The target was methionyl-tRNA formyltransferase from Tissierellia.

Target sequence: MINIVFMGTPEFSVASLEKLAKNENIKVSLVITQEDKKRGRNKVIPTPVKAKALELGIESYEPIKVNSKESLDKIDSINPDFIVVIAYGQIIGSHLLEKYENRIINIHSSLLPKYRGAAPMQEALLNDDKITGVCSMLIEKSMDTGDVLDCVTMPINDRTTIEDIHDNLSVLASDLILNTILNYDQVFANRTKQDDSKASYSKKITKEMGHLDMTLDARTIDLKVRAFKNWPSTFIYIDENPVKIHKISIIDKYNNIEPGKIFKVDDTGIYVNANDKCIVIEEIQFPNKKKMTVSDYIKGNTIEAGTLLK

Starting minibinder: DDDDDNDREYDRDYDRIQKIQFIVQRILYIILKKNGVSPQEAFKILEEVFEIFEKLRDLLYDFFRRRRRR

Structure prediction before any mutation:
Amino acid sequence: MINIVFMGTPEFSVASLEKLAKNENIKVSLVITQEDKKRGRNKVIPTPVKAKALELGIESYEPIKVNSKESLDKIDSINPDFIVVIAYGQIIGSHLLEKYENRIINIHSSLLPKYRGAAPMQEALLNDDKITGVCSMLIEKSMDTGDVLDCVTMPINDRTTIEDIHDNLSVLASDLILNTILNYDQVFANRTKQDDSKASYSKKITKEMGHLDMTLDARTIDLKVRAFKNWPSTFIYIDENPVKIHKISIIDKYNNIEPGKIFKVDDTGIYVNANDKCIVIEEIQFPNKKKMTVSDYIKGNTIEAGTLLK
Amino acid sequence: DDDDDNDREYDRDYDRIQKIQFIVQRILYIILKKNGVSPQEAFKILEEVFEIFEKLRDLLYDFFRRRRRR
């Protein structure tokens, strides 16, 4: 019976908690997650991981600081064989790193050493990668630099969005972490030290990154629309309105109209040139309105050809 | 009707091919790693395996389309 402490917070981590908890050879003795979110004065929403822990009948713990004496004493009283960390959101300090050396396993949502840091899923898509994946790795003092235990890949095709990557990688991560724990001696013996000369980093996503620049190549714009679909969304100004762009397609350029200038609007969408090809904007969302197709929008509204998207 | 039944059978076979692909890529990654292939080179090889499975799915799609015409 393998005894673990599970640390995780968002929906991405839920399938892994469930997979570990339902295995007959694993006991999840404690789930550590971030504090509940308050919504309004009297409504508290548990984290997705806490909600799953409650469903599974597993004790949850929500320390303000995971490295506090209280938290460390609680973890040490359990004395787990492994600590599993998946998108938890706090830094693991020296006490845990030293006491549980080689027994703290993290899931990172990239094919390491690529895209260490905050937004590995988005970065793989933005860089036009053809594959991405998840890796299990040992936690070290430097973020995302520990030895890689195992990896699982998925493809990125021309229609893959960040939602597809998130949902598929969460399922793959659940299989990966289970196999890493159950086969740990073999996986550990075959671990790979990361080659720092091949490392790249992902930066924290900001709202301004979603502001589309029509002077970019059409593929770059498409990659941004797909990568930022959940947050911050991509947007561009139509007149003075920041309009979210939820879906586009790309066709060959067939005129020399300047980038960003709308030259046609029909039931298919809004036609505008990027640097190299024509973009057809298919789904939009005006401020304080619901998302809708351009086809539906123009039934009651006008978008003027000649307008310059900013 | 026969077109609807073939579409449902095709969807199940597509799911099976995707599962086979993940198993093949998993086993291949383990073999490459055990034989000292760098992660970067292993990922390039897995990318090529993805392309092979895309061609296989295209072939199976064409095969089932021909069966519907009969």

All structures and changes in binding described here were predicted by computation, and none was confirmed by measurement.

The mutant F22S/R26L/E47H was predicted to bind far worse than the starting design. Originally, binder R26 on helix 1 formed a salt bridge with target D150, binder E47 on helix 2 lay against target K130, and binder F22 had no steady partner. The mutant could not be placed reliably on the target, so the loss of complementary charges was only a possible explanation.

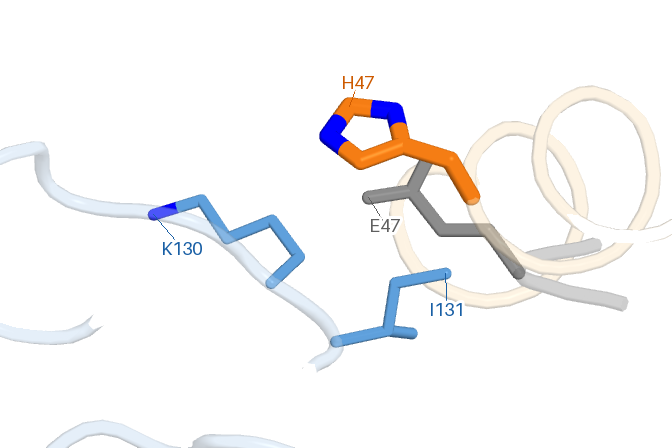
Binder mutation E47H near target K130 and I131, with the old side chain in gray, the new one in orange and target residues in blue. Throughout, dashed lines are the polar contacts of just the one model drawn; the text goes by what most predictions agree on, which may be fewer bonds.

Predicted affinity was also much lower for R26W/K33Y/L46K/E51Y, which had no dependable binding pose. Besides the arginine, it replaced binder K33, which had hydrogen-bonded to the backbone of target L149 and N190, and put a charge at binder L46, which had grazed target T153. Binder E51 had made no lasting contact.

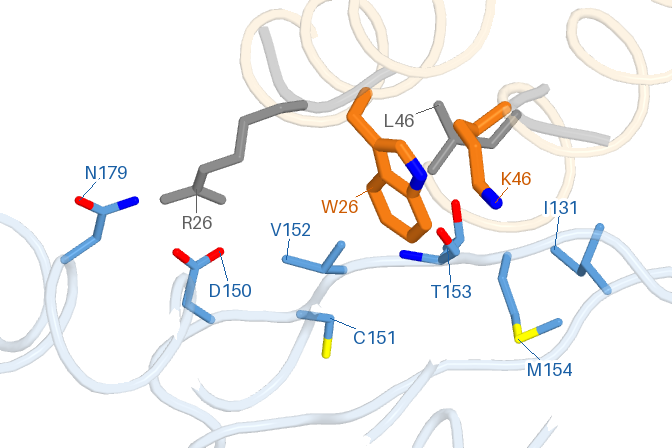
Binder mutations R26W/L46K, overlaid on the earlier pose, near target I131, D150 to M154 and N179.

R26W/F43M was computed to be strongly unfavorable. The ring of binder F43 had rested on target L111, C151 and T153. A flexible methionine may have covered that patch less well, but the salt-bridging arginine was removed too, and the modelled pose was too uncertain to explain the result.

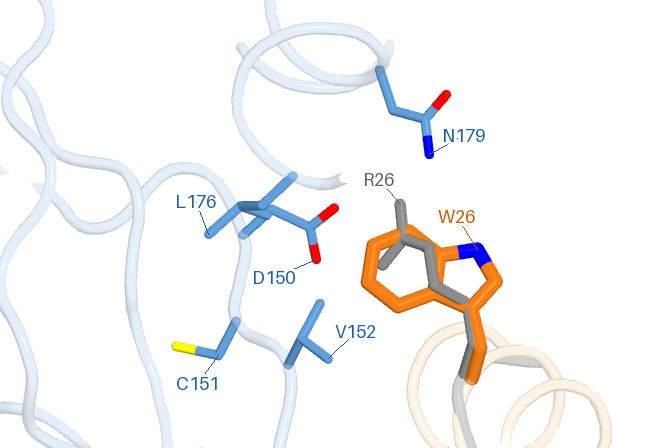
Binder mutation R26W, overlaid on the earlier pose, near target D150 to V152, L176 and N179.

With F22T/R26V/Y29F, predicted affinity was lower, and the starting design again remained in place. Binder Y29, which had leaned on target C151, lost only its hydroxyl, but no reliable pose emerged. Every mutant to this point had replaced binder R26, suggesting that it supported the starting pose, although it was never changed alone.

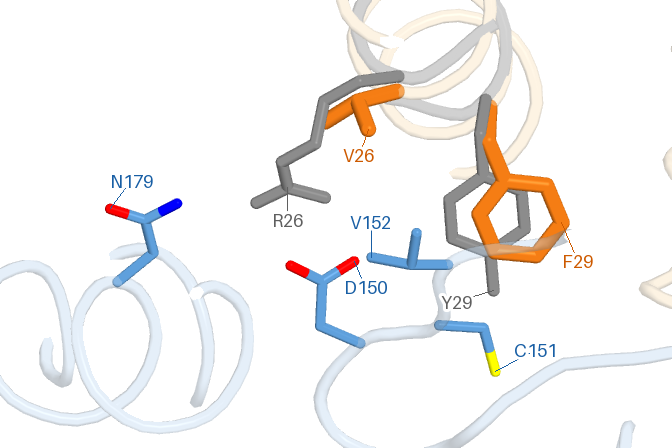
Binder mutations R26V/Y29F, overlaid on the earlier pose, near target D150 to V152 and N179.

Q25F/K33R/F50H was predicted to bind far better and became the best design so far. Where binder Q25 had only brushed target T153, F25 packed against target I131, M154 and P155, a nonpolar patch suited to an aromatic ring. Binder H50 kept the old contact with target P155 and added hydrogen bonds that phenylalanine cannot make, to target N157 and the backbone of K130 and I156. Binder R33 gave up the lysine's hydrogen bonds.

The pose also shifted. Binder D11 and Y14 reached target R159, and binder Q21 met target P155, while binder R26 lost its salt bridge and E47 left target K130. The new packing and hydrogen bonds plausibly outweighed these losses, but no single mutation could be credited.

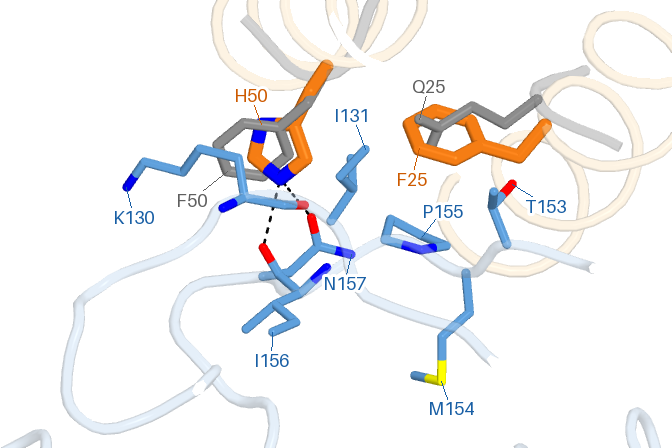
Binder mutations F50H/Q25F near target K130, I131 and T153 to N157, with the old binder overlaid on the new pose.

Q21E/E47I left predicted affinity about the same and was not kept. Binder E21 stayed against target P155 but lost the glutamine's hydrogen bond to target N157, and binder I47 touched target I131 as the glutamate had. Binder Y14 and F25 gained contacts while H50 lost some, perhaps an even trade.

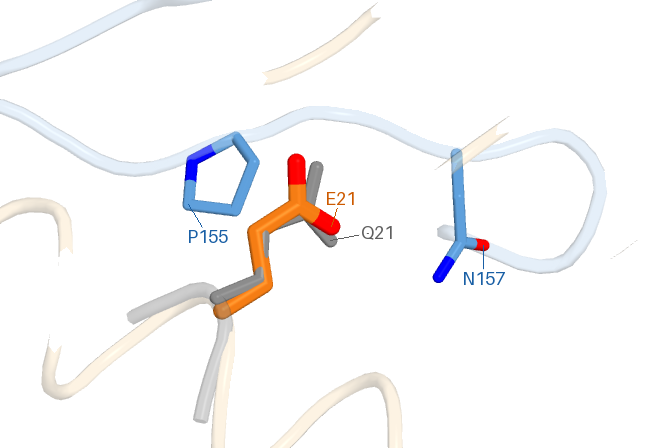
Binder mutation Q21E beside target P155 and N157.

The mutant Y29E/F43Q/E47I/E51D was computed to be favorable and was carried forward. Binder Y29 had packed against target C151 and T153; E29 lay on target V152 and T153 and hydrogen-bonded to both the backbone and side chain of T153. A carboxylate can accept bonds from an amide and a hydroxyl together, which may have suited this strand. Binder Q43 and I47 retained contact with target I131, although Q43 no longer reached target T153. New salt bridges joined binder D51 to target K130 and binder R33 to target D150, so the gain may have had several sources.

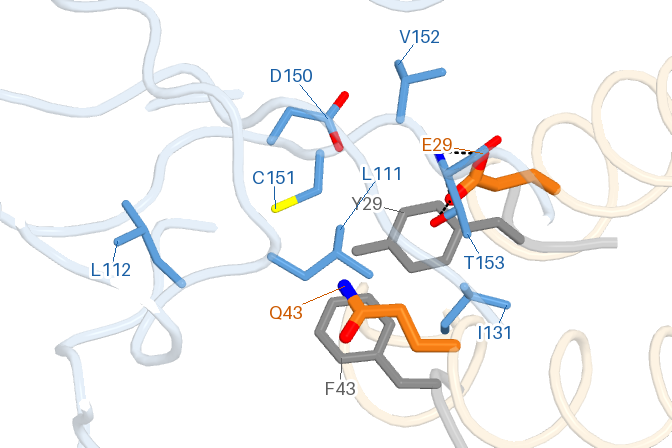
Binder mutations F43Q/Y29E near target L111, I131 and D150 to T153.

Predicted affinity was far lower for E29D/L46I/D51Q than for the best design so far. Binder D29, one methylene shorter than glutamate, still touched target V152 but apparently could not reach T153 to hydrogen-bond. Binder Q51 lost the salt bridge to target K130, whereas binder I46 stayed on target T153. Binder F22 and F25 also lost packing, and new polar contacts from D11 and Q18 evidently did not compensate.

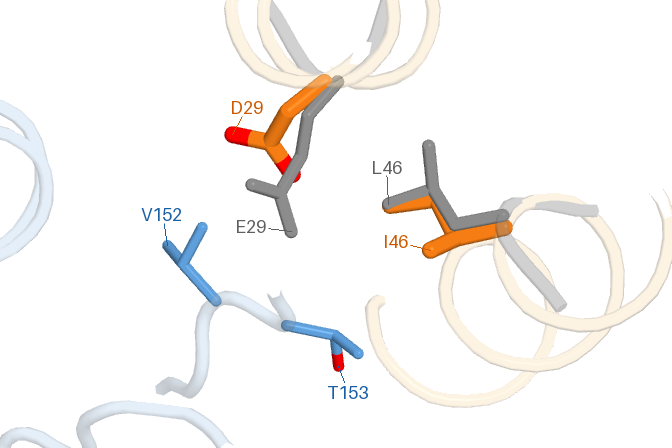
Binder mutations E29D/L46I near target V152 and T153, with the old binder overlaid on the new pose.

F25L/E29N was predicted to be very harmful and was likewise discarded. Binder F25 had spanned target I131 and T153 to P155, next to the hydrogen bonds of binder E29. Both replacements were smaller and may have fallen short of the strand, but without a trustworthy pose this remained an inference.

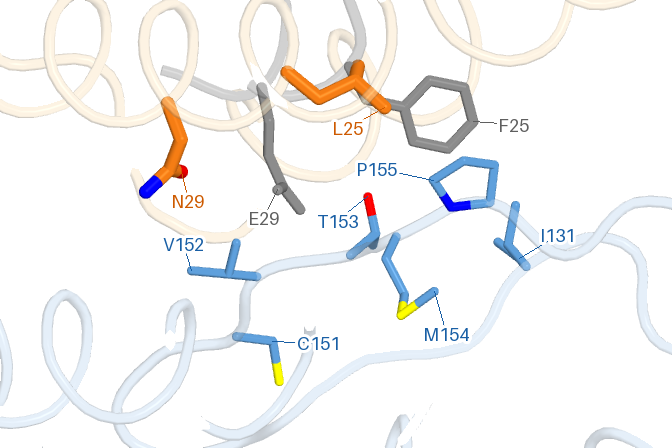
Binder mutations F25L/E29N near target I131 and C151 to P155.

D11N/Q21E had higher predicted affinity and became the best design so far. At binder position 11, a salt bridge with target R159 became a hydrogen bond. Binder E21 again kept its contact with target P155 and lost the bond to N157. Elsewhere, binder R26 gained a hydrogen bond to the target T153 backbone, and binder Y14 and Q40 settled against target N157 and T192, respectively, while binder H50 lost contacts. The mutated residues' own contacts did not explain the gain.

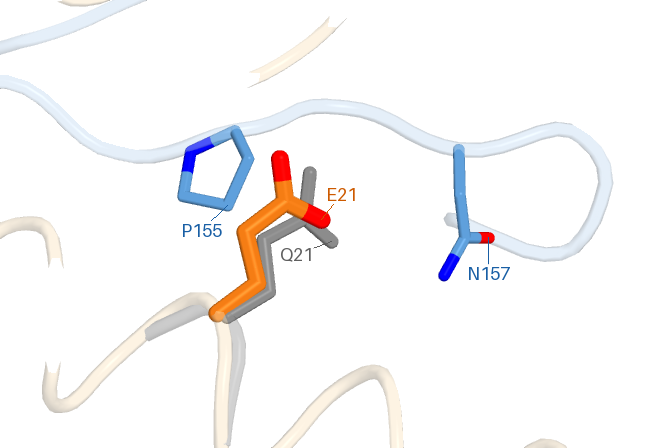
Binder mutation Q21E with target P155 and N157.

Y14W/Q40E was predicted to bind worse and was set aside. Binder W14 still lay against target N157 and R159 but lacked the tyrosine's hydrogen bond to N157. Binder E40 exchanged packing on target T192 for a salt bridge with target K198, and binder P39 came away from target C151. Surface salt bridges often contribute little, and this one may not have repaid the losses.

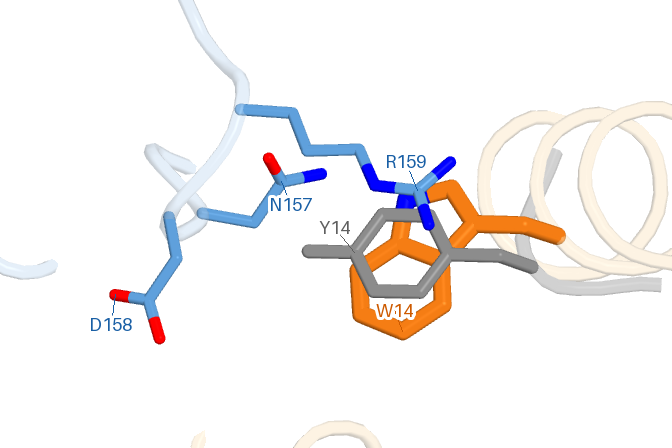
Binder mutation Y14W beside target N157, D158 and R159.

N6L/A42V was predicted to be harmless but no improvement, and was not adopted. Neither binder position engaged the target steadily before or after, so the added nonpolar surface presumably had no partner. Binder Q40 lost its contact with target T192 at no apparent cost.

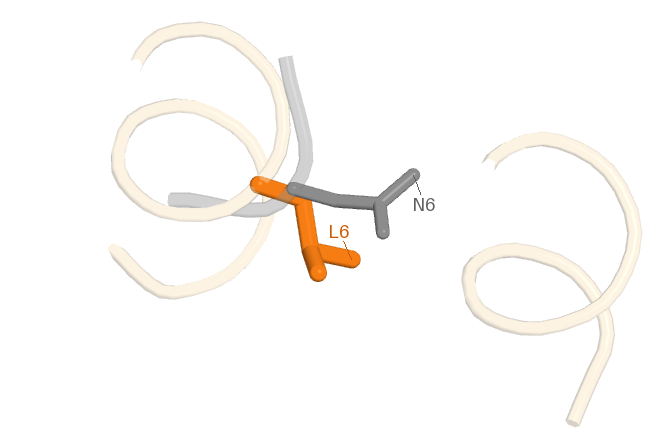
Binder mutation N6L, with no target residue close enough to be drawn.

Y14W/P39L/Q40E was computed to be unfavorable and was dropped. Binder L39 kept the proline's contact with target C151 and added V148, and binder E40 again paired with target K198. However, binder W14 again lacked the hydrogen bond to target N157, and binder R26 lost its bond to the target T153 backbone. Extra packing at position 39 thus did not rescue the other two mutations.

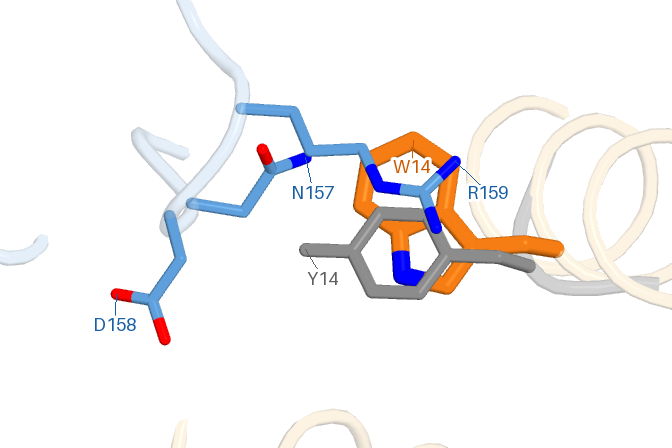
Binder mutation Y14W with target N157 to R159.

For E29Y/R33Q/I47V/R57E, predicted affinity was much lower. Binder Y29 merely skimmed target D150 and C151, forfeiting the glutamate's hydrogen bonds to T153, and binder Q33 reduced the salt bridge with target D150 to a hydrogen bond. Contacts at binder positions 47 and 57 were unchanged, while binder R26, P39 and Q40 each lost one. A weakened hold on the strand was the likeliest cause.

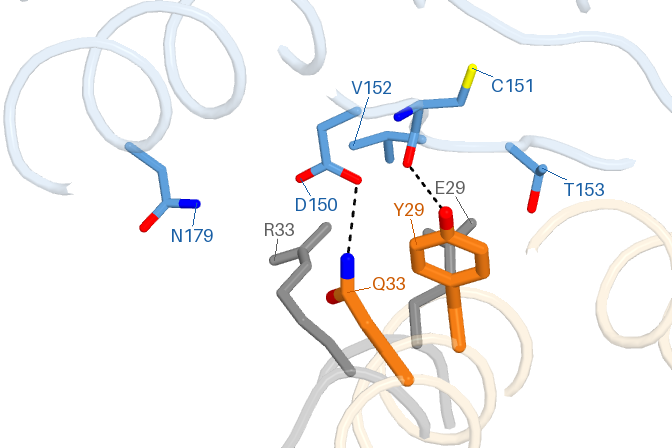
Binder mutations E29Y/R33Q near target D150 to T153 and N179.

The best design overall combined Q25F/K33R/F50H, Y29E/F43Q/E47I/E51D and D11N/Q21E, and was predicted to bind far better than the start.

Final sequence: DDDDDNDREYNRDYDRIQKIEFIVFRILEIILRKNGVSPQEAQKILIEVHDIFEKLRDLLYDFFRRRRRR

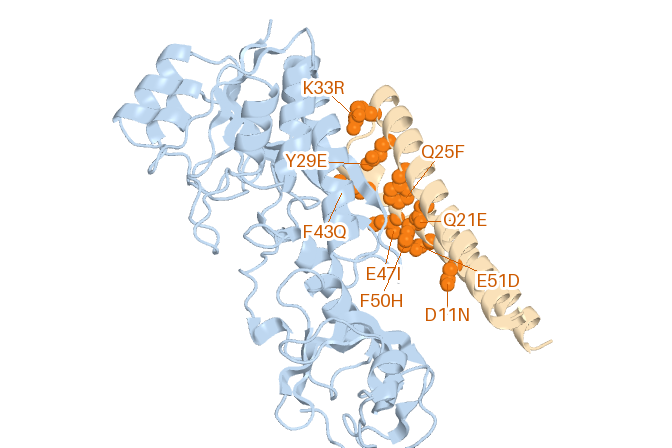
The whole final complex, with the target in pale blue, the binder in pale orange and side chains that differ from the start as orange spheres.

The predictions favored a binder that followed the target from D150 to R159, pairing nonpolar packing with hydrogen bonds. At the center, they favored phenylalanines at binder positions 22 and 25 over target M154 and P155, glutamate at 29 and arginine at 26 bonding to target T153, and arginine at 33 opposite target D150. Along the adjoining loop, binder H50 bonded to the target I156 backbone, binder Y14 and Q18 to target N157, and binder N11 to target R159. Binder Q43 and I47 covered target I131.

The predictions disfavored mutants that replaced binder E29 with a shorter or aromatic side chain, shrank F25, removed R26 or combined W14 with E40, and they showed no benefit from nonpolar residues added away from the interface. Because mutations always came in groups, these preferences applied more firmly to combinations than to any one residue.